# Editing an antibody against a metal-sensitive transcriptional regulator

An arginine on a target helix, contacted by all three heavy-chain CDR loops of the starting antibody Fv, marked this site on a metal-sensitive transcriptional regulator from the Terrabacteria group. All structures and binding effects described here were computed, and none was tested experimentally.

Target: MTAYPRLDKITTDAAVRRLRRVEGQIQGVQRMLGDGRECAEIIQQIAAVRAALDRVALDLISTSLEQCLRMELRGKAPARSTLLKLQKTFLMLR

Starting antibody: VH: EVQLVESGGGLVQPGGSLRLSCAASGFNVRYYPVHWVRQAPGKGLEWVAGIDPLKDGTYYADSVKGRFTISADTSKNTAYLQMNSLRAEDTAVYYCARLNLRDDFGSAYWGQGTLVTVSS VL: DIQMTQSPSSLSASVGDRVTITCRASQDILDELAWYQQKPGKAPKLLISWADTLQSGVPSRFSGSGSGTDFTLTISSLQPEDFATYYCQQYYSSLWTFGQGTKVEIK

Numbering runs sequentially along each chain. That arginine was target R31, while the light chain faced target R17, R20 and R21. Each variant was compared with the baseline, the best design up to that point.

1. Heavy-chain D104H replaced a CDR-H3 aspartate that hydrogen-bonded to and lay against target Q25. The edit was predicted to be neutral and was not kept. Histidine still touched Q25 without the hydrogen bond, suggesting that the bond was dispensable.

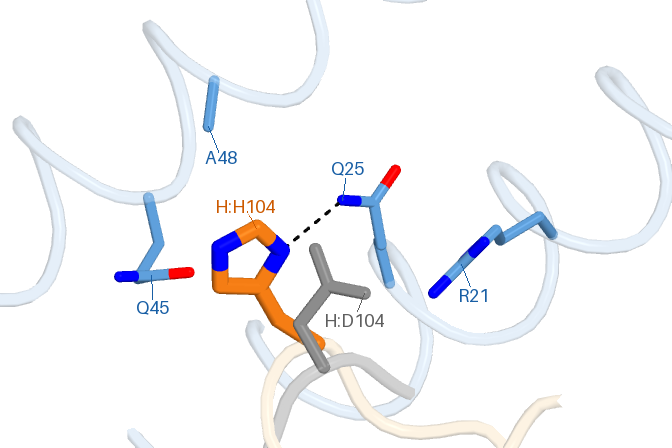
Heavy-chain D104H near target R21, Q25, Q45 and A48, with the old side chain gray, the new one orange and target residues blue. Each close-up shows one of several predicted models, with close polar atoms joined by dashes; the text counts only contacts that most of the models share.

2. Heavy-chain D104P put proline in place of the same aspartate beside target Q25. Predicted affinity was higher, and this became the baseline. Proline rested against Q25, and light-chain D31 gained a salt bridge to target R21 as light-chain T53 lost its hydrogen bond there. Proline restricts the backbone and may have steadied the loop.

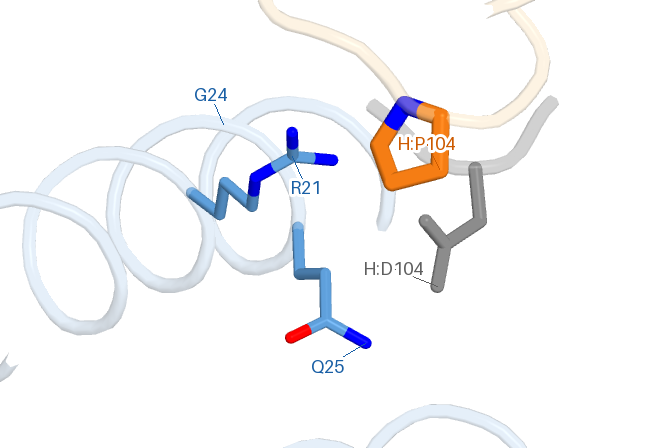
Heavy-chain D104P with target R21, G24 and Q25.

3. Heavy-chain N100D/P104L and light-chain L30Y changed residues that grazed target R31, contacted Q25 and contacted R17, respectively. The variant was predicted to bind much more weakly. No reliable complex emerged, so losing the proline was only one possible cause.

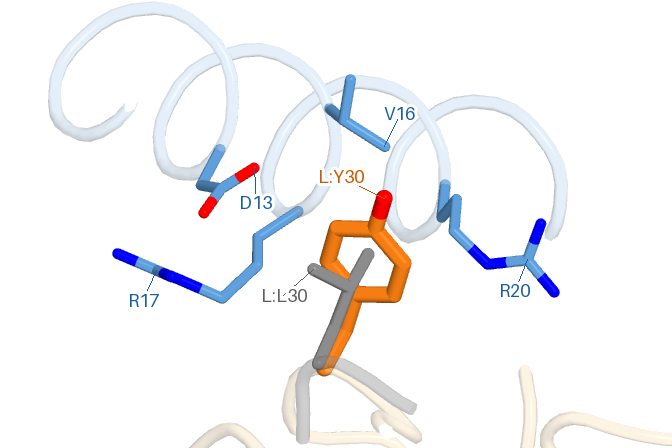
Light-chain L30Y with target D13, V16, R17 and R20.

4. Heavy-chain P33E, at the fringe of target R31, accompanied light-chain L30W/E32M in CDR-L1, where leucine touched target R17 and glutamate paired with R20. Predicted affinity was lower. The binding geometry was uncertain, although methionine could not have preserved the salt bridge.

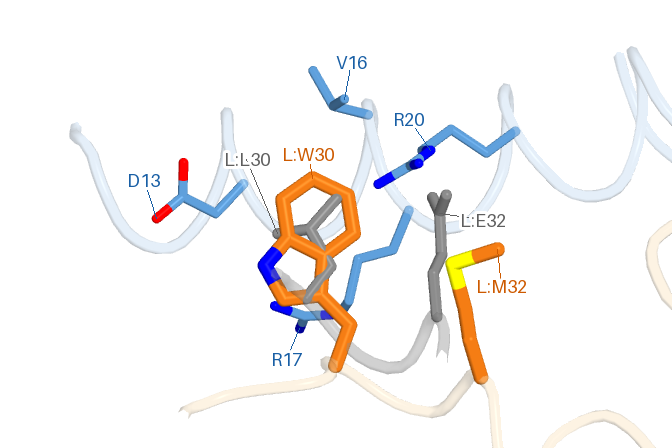
Light-chain L30W/E32M with target D13, V16, R17 and R20.

5. Heavy-chain P33V/L54D/P104S altered the proline skimming target R31, the CDR-H2 leucine against target Q27, Q30 and R31, and the proline on target Q25. The combination was predicted to be strongly deleterious. The antibody could not be placed confidently; removing both prolines may have loosened its loops.

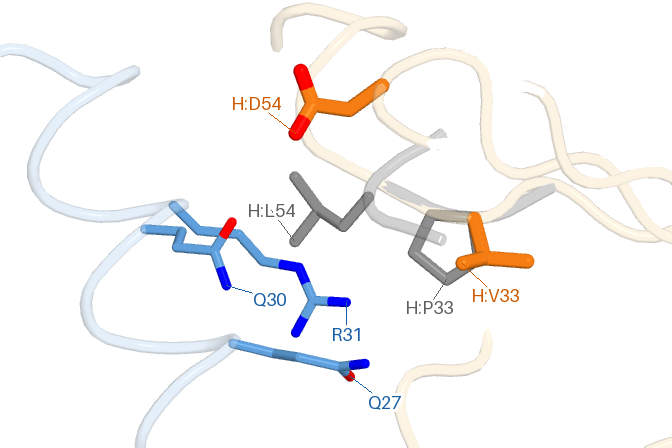
Heavy-chain P33V/L54D, overlaid on the baseline pose, with target Q27, Q30 and R31.

6. Heavy-chain R102E reversed a CDR-H3 charge that sat near the likewise positive target R20. Predicted affinity was much lower. No dependable structure explained why, but target E23 was also nearby and might have repelled a glutamate.

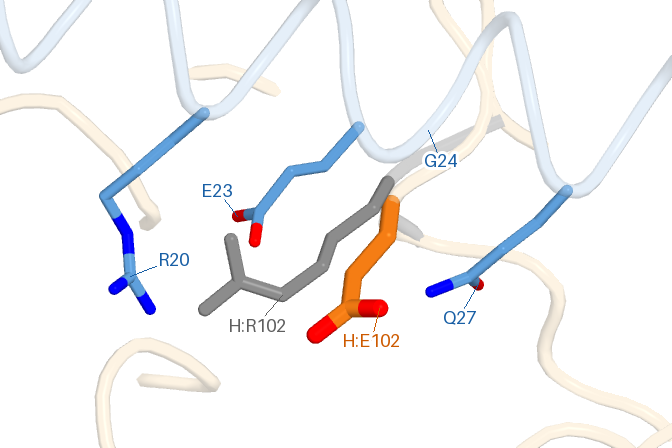
Heavy-chain R102E with target R20, E23, G24 and Q27.

7. Heavy-chain N100D/R102K/F105Y changed the asparagine grazing target R31, the arginine near target R20 and a phenylalanine without a consistent contact. This variant was predicted to bind more tightly and became the baseline. The aspartate formed a salt bridge with R31 while heavy-chain D103 lost its own, lysine stayed near R20, and tyrosine lay against target Q25, Q45 and A48. Either charge pairing or added packing could have helped, but no edit was tested alone.

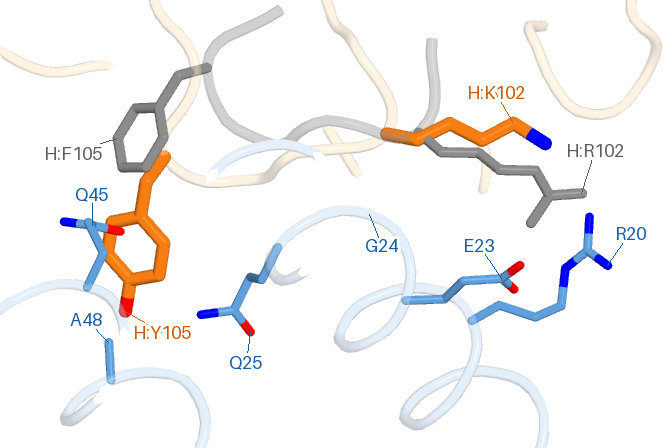
Heavy-chain R102K/F105Y with target R20, E23, G24, Q25, Q45 and A48.

8. Heavy-chain P33E/D52E/Y105H replaced a proline against target R31, an aspartate salt-bridged to it and the tyrosine on target Q25, Q45 and A48. Binding was predicted to be much weaker. With no trustworthy pose, crowding around R31 and lost tyrosine packing both remained guesses.

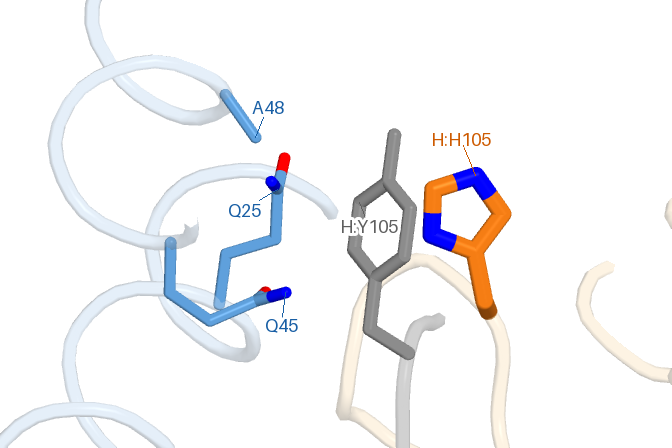
Heavy-chain Y105H, overlaid on the baseline pose, with target Q25, Q45 and A48.

9. Heavy-chain Y32F/L54R came with light-chain Y92H. The heavy-chain tyrosine had touched target R31 and D35 and hydrogen-bonded to R37, the leucine had met target Q27, Q30 and R31, and the light-chain tyrosine had leaned on target R20. Predicted affinity was far lower. The complex was poorly defined, though an arginine facing R31 could have been repulsive.

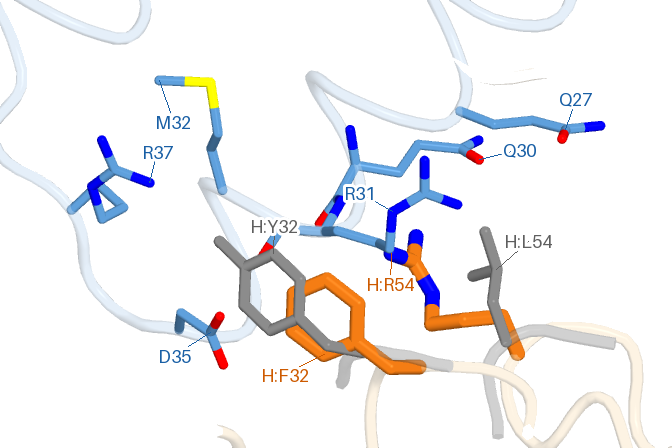
Heavy-chain Y32F/L54R with target Q27, Q30, R31, M32, D35 and R37.

10. Light-chain D31G removed a CDR-L1 side chain that lay against target R17. The edit was predicted to be beneficial and joined the baseline. Glycine hardly reached R17, and light-chain L30 lost its packing there. However, light-chain W50 now contacted R17 and made a backbone hydrogen bond with it, while light-chain D52 gained a salt bridge to it. Trimming the side chain apparently let the arginine reach better partners in CDR-L2.

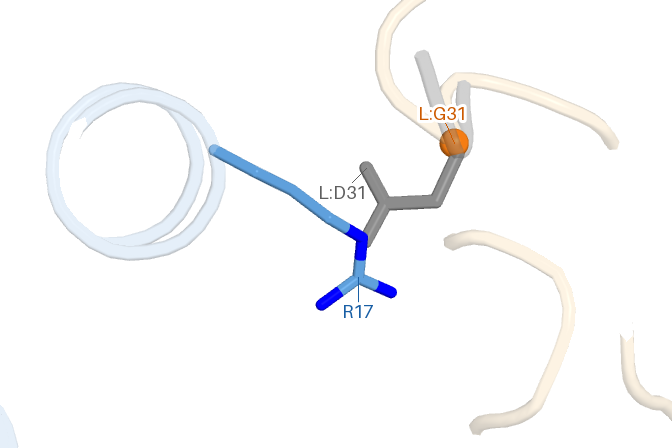
Light-chain D31G with target R17.

11. Heavy-chain L54A/D103Q/Y105F edited residues touching target R31, G24 and the patch of Q25, Q45 and A48, respectively. Together they were predicted to be strongly deleterious. No convincing pose was available to separate the effects of a shorter side chain, a lost charge and a missing hydroxyl.

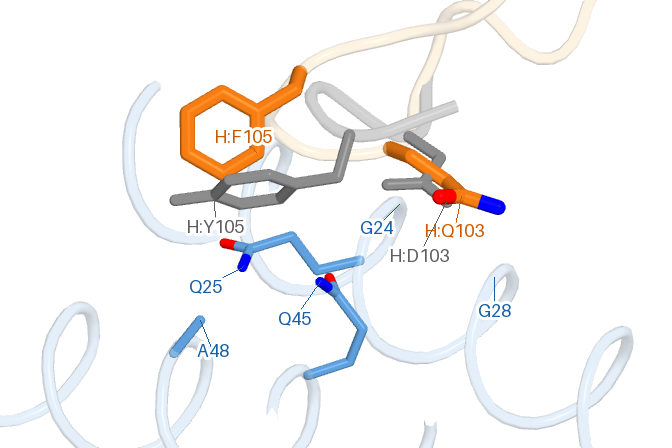
Heavy-chain D103Q/Y105F, overlaid on the baseline pose, with target G24, Q25, G28, Q45 and A48.

12. Heavy-chain K55N/K102I and light-chain E32D changed a lysine brushing target Q27 and R31, the lysine near target R20 and the glutamate paired with R20. The variant was predicted to bind far more weakly. Its contacts were unresolved, but the shorter acid may have fallen short of R20, or heavy-chain position 102 may have preferred a positive charge.

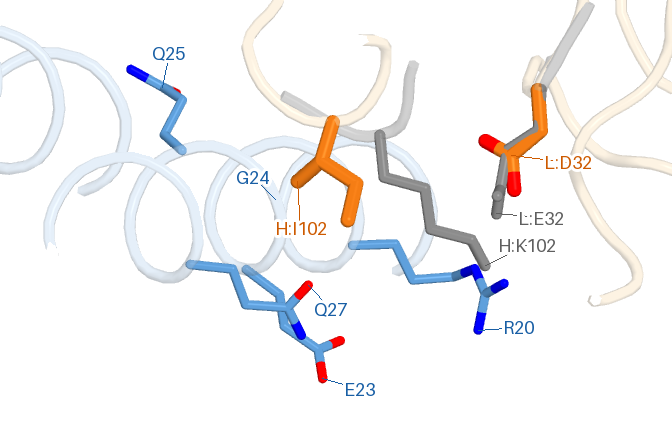
Heavy-chain K102I and light-chain E32D, overlaid on the baseline pose, with target R20, E23, G24, Q25 and Q27.

13. Heavy-chain Y31P/Y32F replaced CDR-H1 tyrosines that together contacted target R31, G34, D35 and R37, while light-chain L30R replaced a leucine skimming target V16, R17 and R20. Predicted affinity was lower. Proline kept the backbone hydrogen bond to R31, and phenylalanine kept its packing but lost the bond to R37. The new arginine made a backbone hydrogen bond with R17, which lost its packing with light-chain W50 and its salt bridge to light-chain D52. Losses on either chain could have been responsible.

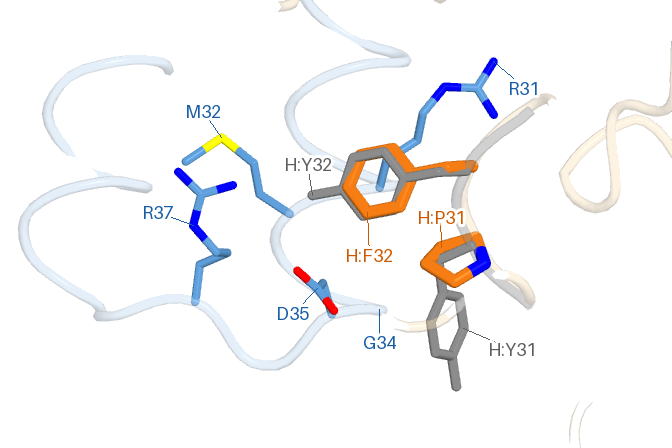
Heavy-chain Y31P/Y32F with target R31, M32, G34, D35 and R37.

14. Heavy-chain P104D restored the original aspartate where proline now touched target R21 and Q25. Predicted affinity was much lower. Aspartate kept the Q25 contact and even formed a salt bridge with R21, but CDR-H1 contacts shifted, and heavy-chain Y32 lost its bond to target R37. Loop shape probably mattered more than the added charge pair.

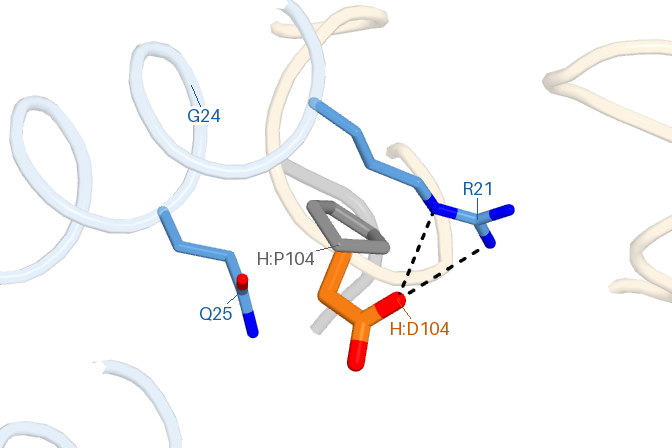
Heavy-chain P104D with target R21, G24 and Q25.

15. Heavy-chain P104R placed a positive charge at the same position against target R21 and Q25. It was predicted to be strongly deleterious. Arginine touched Q25 and made a backbone hydrogen bond with R21, but heavy-chain D100 lost its hold on target R31, and heavy-chain D103 left target G24. This again suggested that proline organized the surrounding loop.

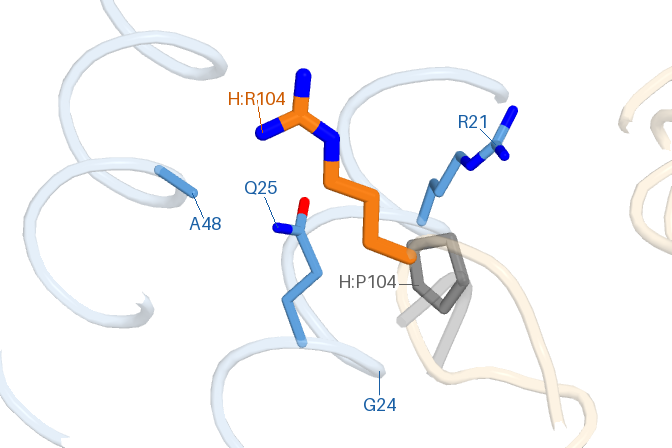
Heavy-chain P104R with target R21, G24, Q25 and A48.

16. Heavy-chain F27L/Y31F/P104R combined that proline replacement with edits to a phenylalanine grazing target D35 and the tyrosine contacting target R31, G34 and D35. Much weaker binding was predicted. No reliable arrangement was found, but P104R had been costly alone and may have sufficed.

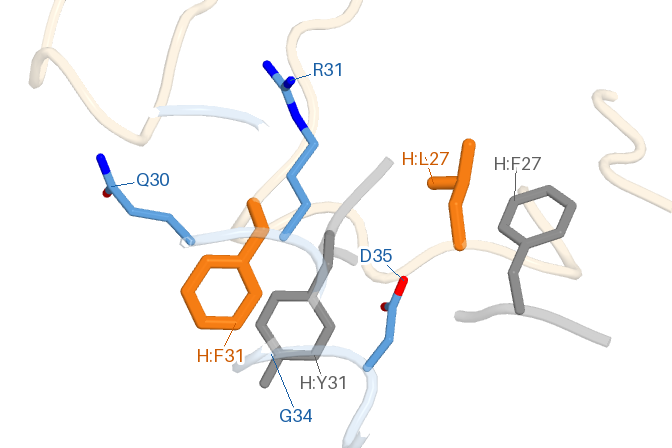
Heavy-chain F27L/Y31F with target Q30, R31, G34 and D35.

17. Heavy-chain D52Y exchanged the CDR-H2 aspartate salt-bridged to target R31 for an aromatic residue. The variant was predicted to bind more weakly. Tyrosine found no lasting target contact, so the lost charge pair was the likely cause.

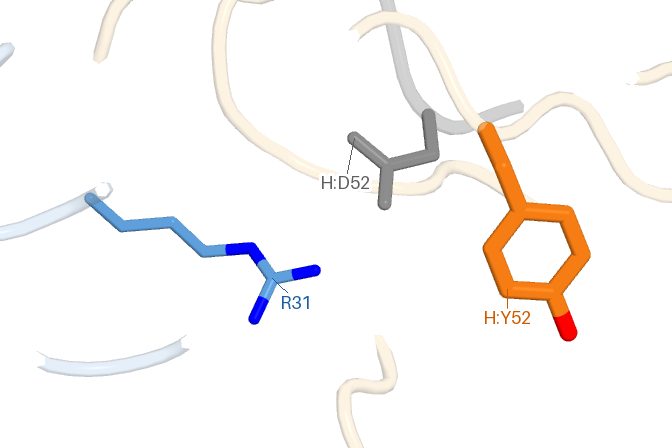
Heavy-chain D52Y with target R31.

The best design was variant 10, carrying heavy-chain N100D/R102K/D104P/F105Y and light-chain D31G. Its predicted affinity was much higher than that of the starting antibody, with moderate confidence in the modelled interface.

Final antibody: VH: EVQLVESGGGLVQPGGSLRLSCAASGFNVRYYPVHWVRQAPGKGLEWVAGIDPLKDGTYYADSVKGRFTISADTSKNTAYLQMNSLRAEDTAVYYCARLDLKDPYGSAYWGQGTLVTVSS VL: DIQMTQSPSSLSASVGDRVTITCRASQDILGELAWYQQKPGKAPKLLISWADTLQSGVPSRFSGSGSGTDFTLTISSLQPEDFATYYCQQYYSSLWTFGQGTKVEIK

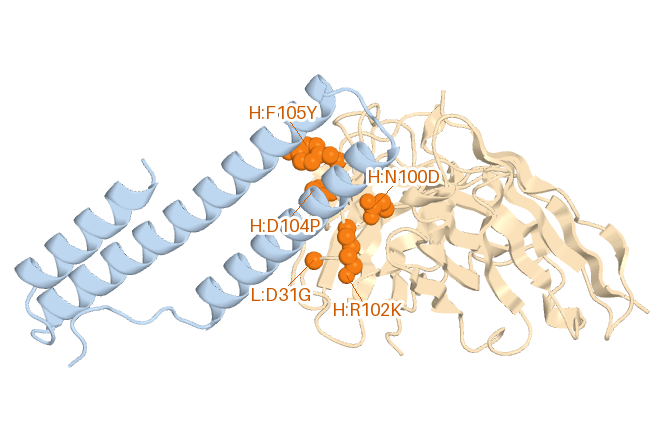
The final complex, with the target pale blue, the antibody pale orange and side chains that differ from the start as orange spheres.

Overall, the predictions favored meeting this target's arginines with well-placed acids and aromatic rings. Target R31 paired with heavy-chain D52 and D100 amid packing from heavy-chain Y32, P33 and L54, while heavy-chain Y31 covered target G34 and D35. Target R20 met light-chain E32 and Y92. Target R17 met light-chain W50 and D52 once light-chain position 31 was glycine. Around target Q25, the predictions favored proline at heavy-chain position 104. Tyrosine at heavy-chain 105 and lysine at 102 also suited the site, although their support came from a combined edit.

The predictions argued against replacing heavy-chain P104 with either charge, making heavy-chain position 102 acidic, or trading heavy-chain D52 for a bulky neutral ring. Even on this arginine-rich surface, adding an acid could lower predicted affinity and removing one could raise it, so placement and loop shape appeared to count for more than net charge.